Student: What surface does this minibinder cover on Nicotinate degradation protein R, from Alphaproteobacteria?

The target is: MKFHVMVGHLFRRTHQIASAVFFEEMNKQGLDITPFQFAALSAIQLNPGADQASVAAWTGCDRATLGGVVDRLVEKGYITRTVSEKDRRSRALHLTESGSAVLKEAQITVERIQTTLTSTLTPDETKTLTTLLQKVLEVQPR

The starting binder is: SKKPYRQQMLDLLEEADRLYPLIVKKGKSYQEVAAQVLRNAGIDLADKSMSAEDRRIAERMHDMLVEWFSTAVFYGFGNFQ

Predicted starting complex, target first:
């Protein structure tokens, strides 16, 4: 199979483009977050007080990767990390006011990014792409 | 006139792919190699004369590169060759 038509290579190339578009659009809006930081903020918004293991599971990041993401978000003042009263070994994660504000603006920007990423596709093609990607994810249970 | 941020990021991600062997073959950290990618593009996080705004942008570029390397294990960079 030729390298340039391998689906894994296509995933890698489209991920490069998506990463570059994300960086550009966040810069235009003055937002200082990355895709993994956005995912973590979103997970914490939906599950206030969640620990890092739960956020890693929600975002699909391994725990080491998520640990670095959380450290950066704490450093930026977007989340707080406190000792859980239920389990002293775990840390409860909450959005700060500034974290909530940046996430709200980032959500609008991310919607714009989705439109940009599929701008060469018809609405039907976008729906088909989404369905096919979801099928591929079913082969990778975790 | 400097390059659009989209093209700057694409160039950085291509350089990251070129330097990824330093992580898997030489055991260098994601953070160290990300900083090297930036230096190869003329962006030095150790430059104390960098403006606060330029530093914030460069630090986010560094974060993006570290995250990119994190996904490289998932994609199996060597398995796509």
């Amino acid at each position: 199979m030729k390298f340039h038509v391998m689906v894994g290579h296509l995933f890698r190339r489209t991920h490069q483009i998506a990463s570059a578009v994300f960086f550009e659009e966040m810069n235009k809006q003055g937002l200082d977050i990355t895709p993994f930081q956005f995912a973590a903020l979103s997970a914490i918004q939906l599950n206030p007080g969640a620990d890092q293991a739960s956020v890693a599971a929600w975002t699909g990041c391994d725990r080491a990767t998520l640990g670095g993401v959380v450290d950066r978000l704490v450093e930026k003042g977007y989340i707080t990390r406190t000792v859980s009263e239920k389990d002293r070994r775990s840390r409860a994660l909450h959005l700060t006011e500034s974290g909530s504000a940046v996430l709200k603006e980032a959500q609008i920007t991310v919607e714009r990014i989705q439109t940009t990423l599929t701008s060469t596709l018809t609405p039907d093609e976008t729906k088909t792409l989404t369905t096919l990607l979801q099928k591929v994810l079913e082969v990778q249970p975790r | 006139s400097k390059k659009p941020y989209r093209q700057q990021m694409l160039d950085l991600l291509e350089e990251a792919d070129r330097l990824y062997p330093l992580i898997v073959k030489k055991g260098k950290s994601y953070q160290e190699v990300a900083a090297q990618v930036l230096r190869n593009a003329g962006i030095d996080l150790a430059d104390k004369s960098m403006s606060a705004e330029d530093r914030r942008i460069a630090e986010r570029m560094h974060d993006m590169l570290v995250e990119w390397f994190s996904t490289a294990v998932f994609y199996g960079f060597g398995n796509f060759q």

Tutor: A mostly helical one. Binder helix 1 lies along the target from Arg12 to Asn27, while helix 3 covers target Phe23, the stretch from Asp32 to Gln37, and Thr65 and Arg72. Every structure and binding outcome here is computed, and none is measured. Mutations always refer to the binder, and the residues they contact to the target.

Student: Binder Leu13 touches Gln16, while Arg60 touches Phe23, Asp32 and Ile33 and hydrogen-bonds to Asn27 and the Leu31 backbone. What would you expect from L13F with R60M?

Tutor: Expect stronger binding, probably, so this mutant becomes the current lead, the base for further mutations. Phe13 spans Gln16, Ser19 and Ala20, and Met60 rests against Phe23, Met26 and Asp32. Methionine may suit that largely nonpolar patch better than arginine, though neither mutation is isolated.

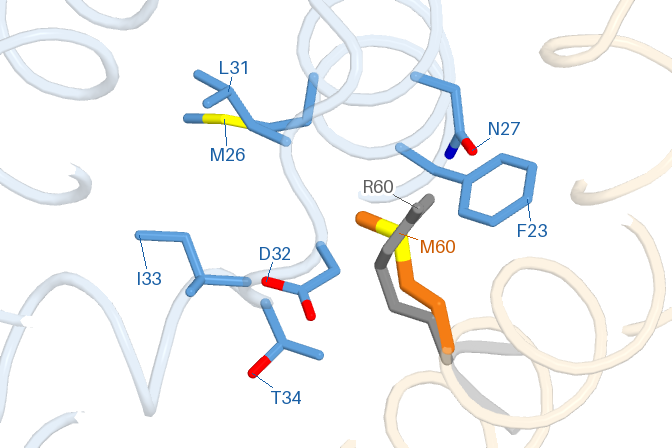
R60M near target Phe23, Met26 and Asp32, with the old side chain gray, the new one orange and target residues blue. These views use one predicted model apiece and draw its polar contacts as dashes; the text goes by what most predictions agree on, which may be fewer bonds.

Student: Binder Tyr5 lies against Phe23, Glu24 and Asn27, and Phe13 against Gln16, Ser19 and Ala20. Say whether Y5L with F13L raises binding.

Tutor: It doesn't; predicted binding is flat. Leu5 keeps Phe23 and Asn27, and Leu13 only Gln16. Neither ring seems essential, which hints that R60M matters more in the earlier gain.

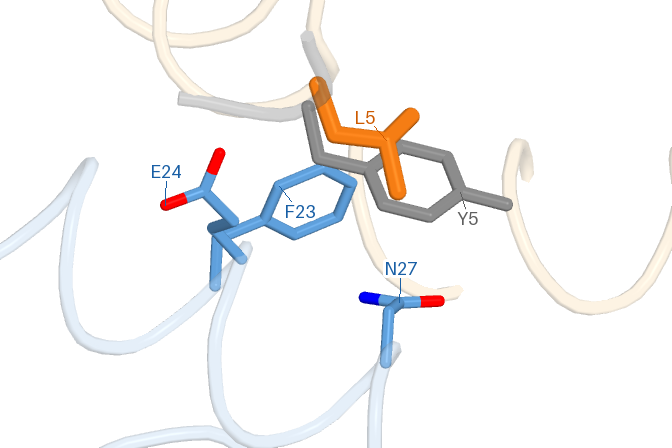
Y5L beside target Phe23, Glu24 and Asn27.

Student: Binder Pro4 grazes Glu24, and Arg56 leans on Asp32. Would P4R with R56Q make binding worse or better?

Tutor: Neither, as modelled. Arg4 finds no lasting contact, and Gln56 still meets Asp32, so that contact apparently needs no positive charge.

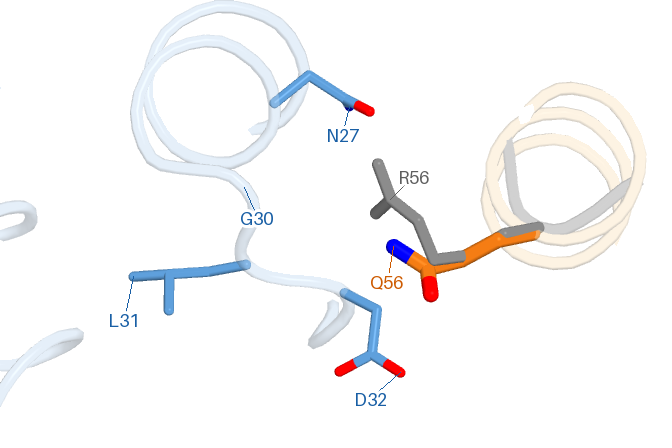
R56Q beside target Leu31 and Asp32.

Student: Binder Met60 touches Phe23, Met26 and Asp32, and Trp68 covers Arg12, His15 and Gln16. If I introduce M60W and W68H, does binding go down?

Tutor: Yes, predicted binding drops. Trp60 spreads further and hydrogen-bonds to the Asp32 and Ile33 backbones, but His68 retains only Gln16. Losing the broad ring at 68 is a plausible cause, though tryptophan at 60 could also contribute.

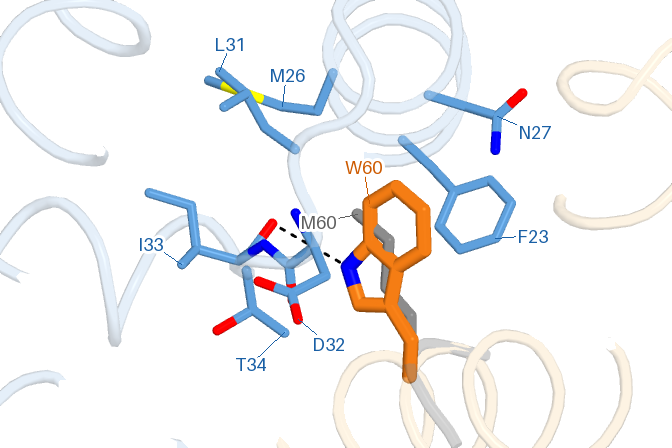
M60W among target Phe23, Met26, Asp32 and Ile33.

Student: Binder Glu59 brushes Arg72. Glu67 sits against Thr34 and Phe36, hydrogen-bonding to Thr34 and the Phe36 backbone. Predict the consequence of E59W with E67I for target engagement.

Tutor: Much weaker engagement is predicted. Trp59 still only brushes Arg72, while Ile67 touches Phe36 without those hydrogen bonds. A carboxylate suits the exposed backbone NH at the start of a target helix, and isoleucine probably leaves it unsatisfied.

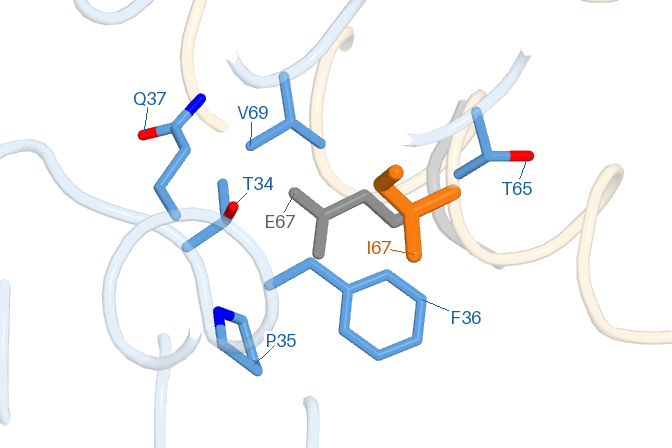
E67I beside target Thr34, Pro35 and Phe36.

Student: Binder Ser70 touches Thr65, and Glu67 holds Thr34 and Phe36. What would you expect from E67F with S70Y?

Tutor: Expect far weaker binding. Phe67 contacts His15, Pro35 and Phe36, and Tyr70 contacts Phe36 and Thr65. The added packing seemingly cannot replace glutamate's hydrogen bonds, although Tyr70 may carry its own cost.

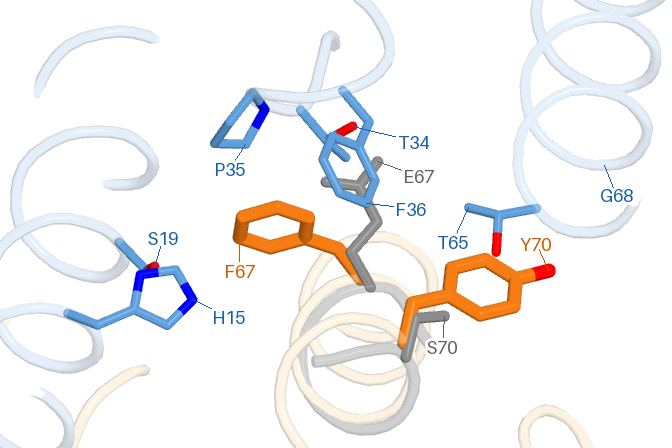
E67F and S70Y near target His15, Phe36 and Thr65.

Student: Binder Tyr5 meets Phe23, Glu24 and Asn27, while Phe77, in the loop after helix 3, meets Phe3. Does Y5L with F77I raise binding?

Tutor: It doesn't; computed binding stays level. Leu5 again lets go of Glu24, and Ile77 merely skims Arg12. The lost contacts appear to contribute little.

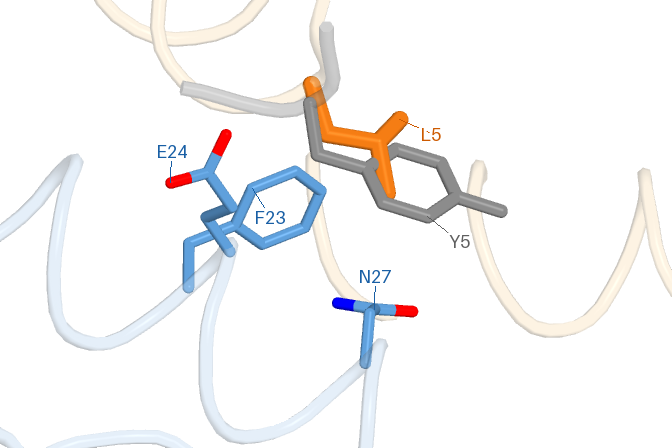
Y5L with target Phe23, Glu24 and Asn27.

Student: Binder Arg56 rests on Asp32, and Glu67 bonds to Thr34 and Phe36. Hypothetically, would R56D with E67D be worse or better?

Tutor: Worse, by prediction. Asp56 leaves Asp32, yet Asp67 keeps the hydrogen bonds, so the contacts don't fully explain it. The shorter side chain may strain to reach, or target Asp32 may repel the new acid at 56.

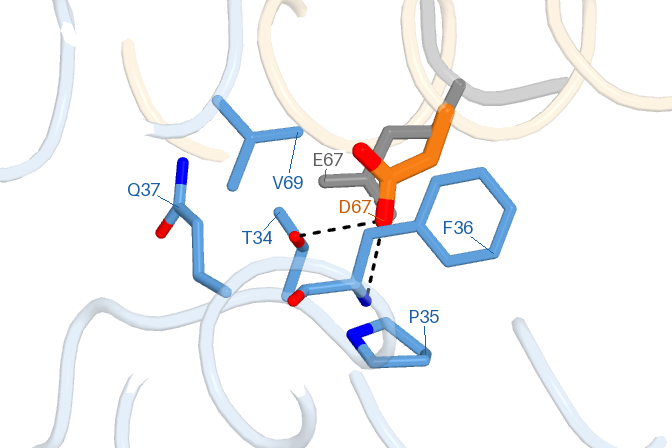
E67D beside target Thr34 and Phe36.

Student: Binder Arg6 touches Ala20 and Val21 and forms a salt bridge with Glu24; Met60 touches Phe23, Met26 and Asp32. With R6E and M60L, does binding go down?

Tutor: No, it is predicted to hold steady. Glu6 keeps a backbone hydrogen bond to Glu24 despite their like charges, and Leu60 meets Phe23, Asp32 and Ile33. The salt bridge looks dispensable, and leucine seems a fair nonpolar substitute.

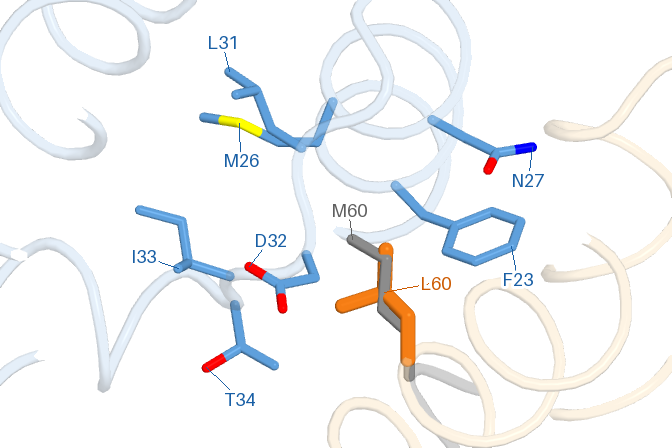
M60L among target Phe23, Asp32 and Ile33.

Student: Binder Leu10 contacts Gln16, Ile17 and Ala20, while Ile57 hardly reaches Phe23 and Asn27. Predict the consequence of L10I with I57T.

Tutor: Probably no change in modelled engagement. Ile10 keeps only Ala20, and Thr57 hydrogen-bonds to Asn27. The effects may be small, or may cancel.

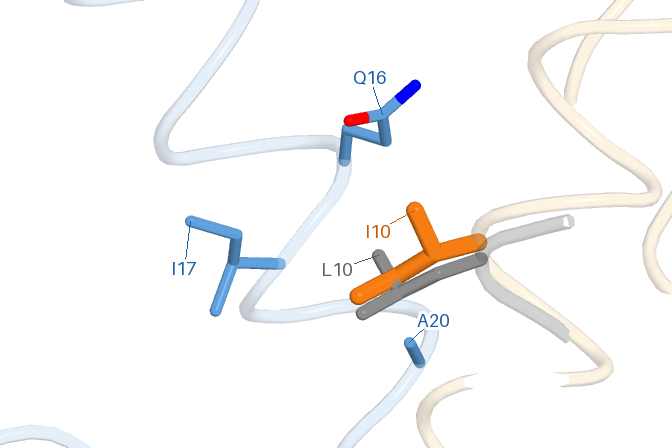
L10I beside target Gln16, Ile17 and Ala20.

Student: Binder Glu59 grazes Arg72, and Tyr75 lies on Phe11, Arg12 and His15, hydrogen-bonding to the last. What would you expect from E59D with Y75W?

Tutor: Expect roughly unchanged binding. Both replacements reproduce the old contacts, presumably because aspartate keeps the charge and tryptophan is another aromatic able to hydrogen-bond.

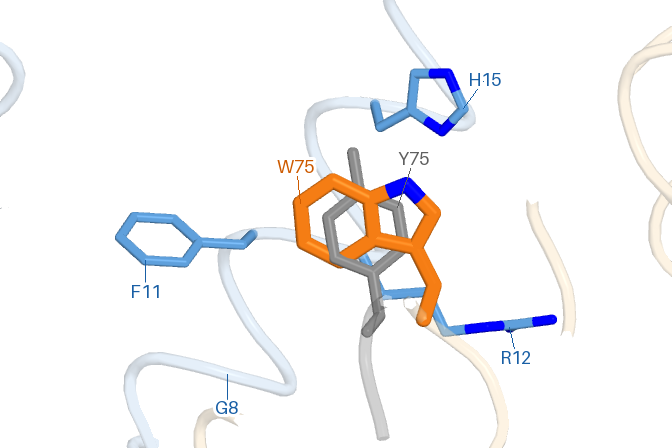
Y75W near target Phe11, Arg12 and His15.

Student: With binder Leu10 on Gln16, Ile17 and Ala20, and Glu59 just reaching Arg72, say whether L10K with E59D raises binding.

Tutor: It doesn't; the prediction is flat. Lys10 touches only Ala20, and Asp59 stays marginal. Position 10 accepts even a charge, perhaps because lysine's tip can reach water.

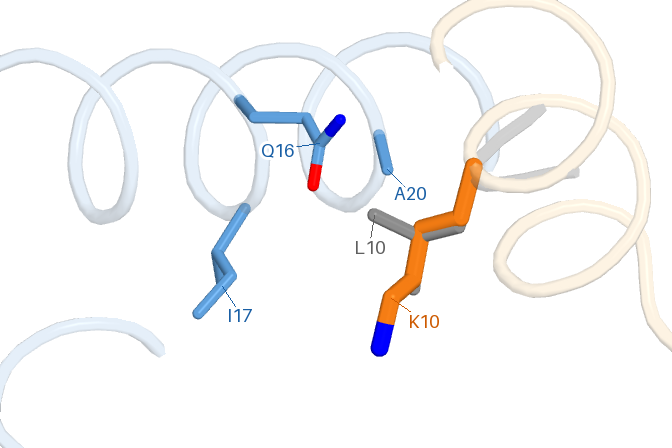
L10K beside target Gln16, Ile17 and Ala20.

Student: Binder Phe13 covers Gln16, Ser19 and Ala20, and Thr71 touches His15 and Phe36. Would F13L with T71A bind worse or better?

Tutor: Neither better nor worse, as computed. Leu13 retreats to Gln16, and Ala71 scarcely meets His15. Bulk at these positions seems optional.

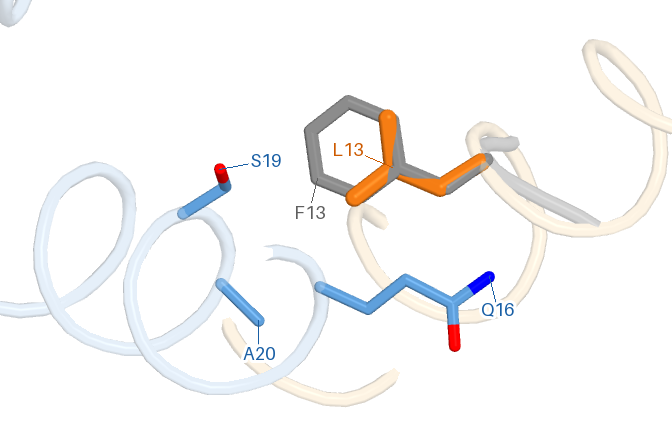
F13L beside target Gln16, Ser19 and Ala20.

Student: Binder Glu59 skims Arg72, and Ala72 has no stable contact. If I introduce E59Y and A72G, does binding go down?

Tutor: No, modelled binding holds. Binder Tyr59 only skims target Arg72, and Gly72 stays out of contact, probably leaving the interface much as it is.

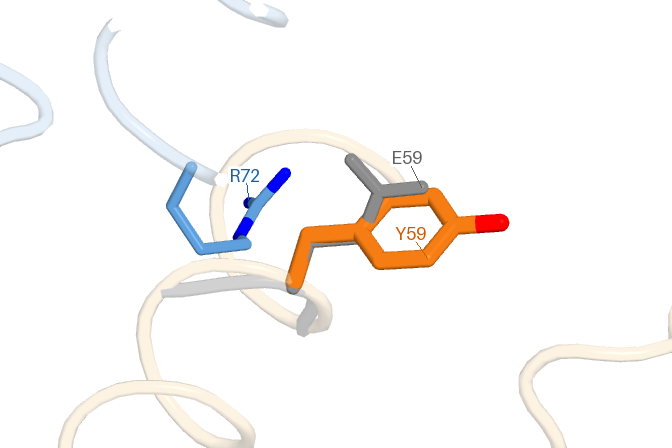
E59Y near target Arg72.

Student: Binder Met60 sits on Phe23, Met26 and Asp32, while loop residue Phe80 has no settled partner in the current lead. Predict the consequence of M60Y with F80W.

Tutor: No change in engagement is expected. Tyr60 adds Asn27, Thr34 and a hydrogen bond to the Ile33 backbone, and Trp80 reaches Val5, His9 and Arg12. Binder Asp63 loses its packing against Arg72, possibly offsetting this, but extra contacts need not help.

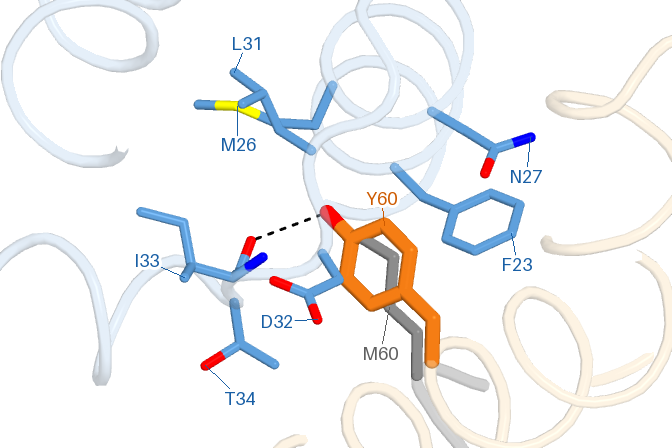
M60Y among target Phe23, Asn27, Ile33 and Thr34.

Student: Binder Phe74, on helix 3, has no lasting contact, and Phe77 touches Phe3. What would you expect from F74K with F77W?

Tutor: Expect far stronger binding; this mutant becomes the current lead. Lys74 hydrogen-bonds to the Gly60 backbone, and Trp77 lies against Phe11, Arg12 and His15. Binder Ser70 also gains hydrogen bonds to Asp62 and Thr65, and Glu59 a salt bridge with Arg72. Lysine's amine suits a backbone carbonyl, and tryptophan's wide face suits aromatic and arginine neighbors, so either or both could be responsible.

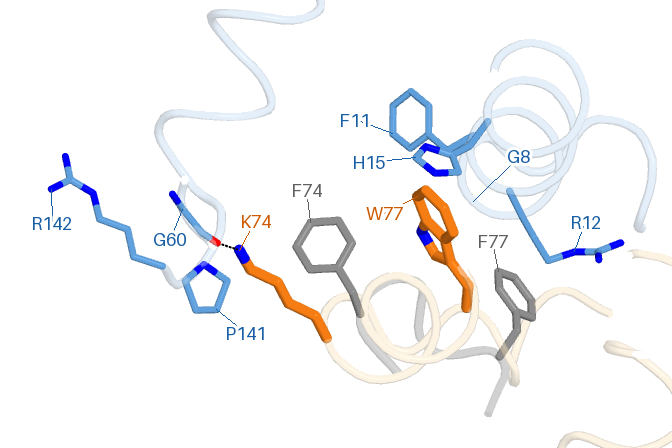
F77W and F74K near target Phe11, Arg12, His15 and Gly60.

Student: In this lead, binder Tyr30 on helix 2 brushes Thr65, and Tyr75 no longer has a regular partner. Does Y30R with Y75Q raise binding?

Tutor: It doesn't; predicted binding is level. Arg30 hydrogen-bonds to Thr65 while binder Ser70 loses its bonds to Asp62 and Thr65, perhaps an even trade. Gln75 stays out of contact.

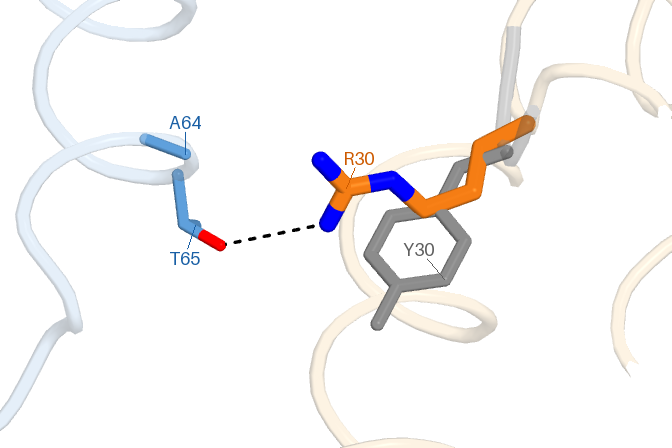
Y30R beside target Ala64 and Thr65.

Student: Binder Met9 touches Ala20 and Phe23, and Asp63 has a hydrogen bond to Gln37 and a salt bridge with Arg72. Would M9V with D63G be worse or better?

Tutor: Worse, according to the prediction. Val9 keeps both partners, but Gly63 only grazes Thr34. The lost polar links are the likelier cause, though glycine and valine can both destabilize helices.

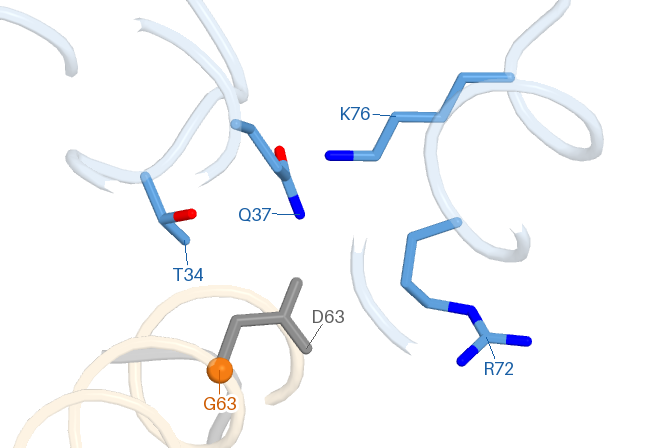
D63G near target Thr34, Gln37 and Arg72.

Student: Binder Phe13 now touches Gln16 and Ser19, and Glu67 still bonds to Thr34 and Phe36. So with F13Y and E67L, does binding go down?

Tutor: Yes, predicted binding drops sharply. Tyr13 keeps the same contacts, whereas Leu67 touches only Phe36 and makes no hydrogen bonds. Every mutant with a nonpolar residue at 67 fares far worse, which points to the missing carboxylate.

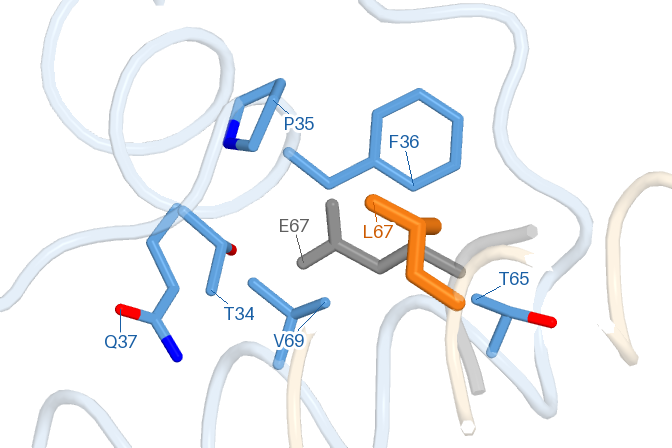
E67L beside target Thr34, Phe36 and Gln37.

Student: Which design ranks highest overall?

Tutor: The one carrying L13F, R60M, F74K and F77W, predicted to bind far better than the start, with a confidently modelled interface.

Its sequence is: SKKPYRQQMLDLFEEADRLYPLIVKKGKSYQEVAAQVLRNAGIDLADKSMSAEDRRIAEMMHDMLVEWFSTAVKYGWGNFQ

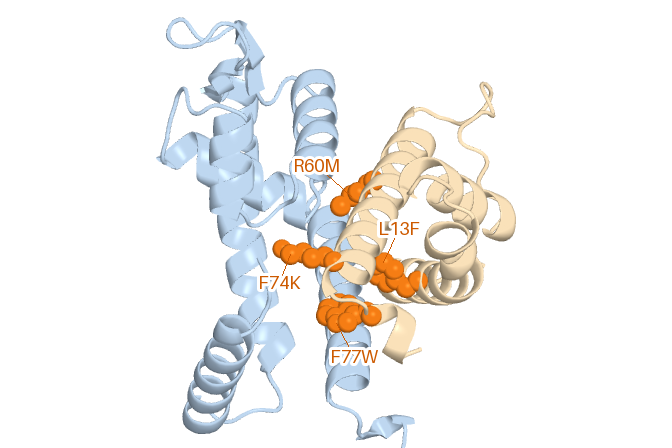
The whole final complex, target pale blue and binder pale orange, with side chains that differ from the start as orange spheres.

Student: So what does this target want from a binder?

Tutor: Most clearly, the predictions favor glutamate at binder position 67, hydrogen-bonded to target Thr34 and the Phe36 backbone. They also favor Lys74 reaching the Gly60 backbone together with Trp77 against Phe11, Arg12 and His15. Binder Asp63, paired with Gln37 and Arg72, and the broad Trp68, over His15 and Gln16, look worth keeping. Position 60 seems to suit an uncharged side chain against target Phe23, such as methionine, leucine or tyrosine. Since the mutations come in pairs, each assignment is an inference.

Binder positions 5, 6, 10, 13, 71 and 75 tolerate the substitutions tried. The predictions argue most strongly against nonpolar residues at 67, and also against the pairs that shorten Glu67, shrink Trp68 or remove the side chain of Asp63.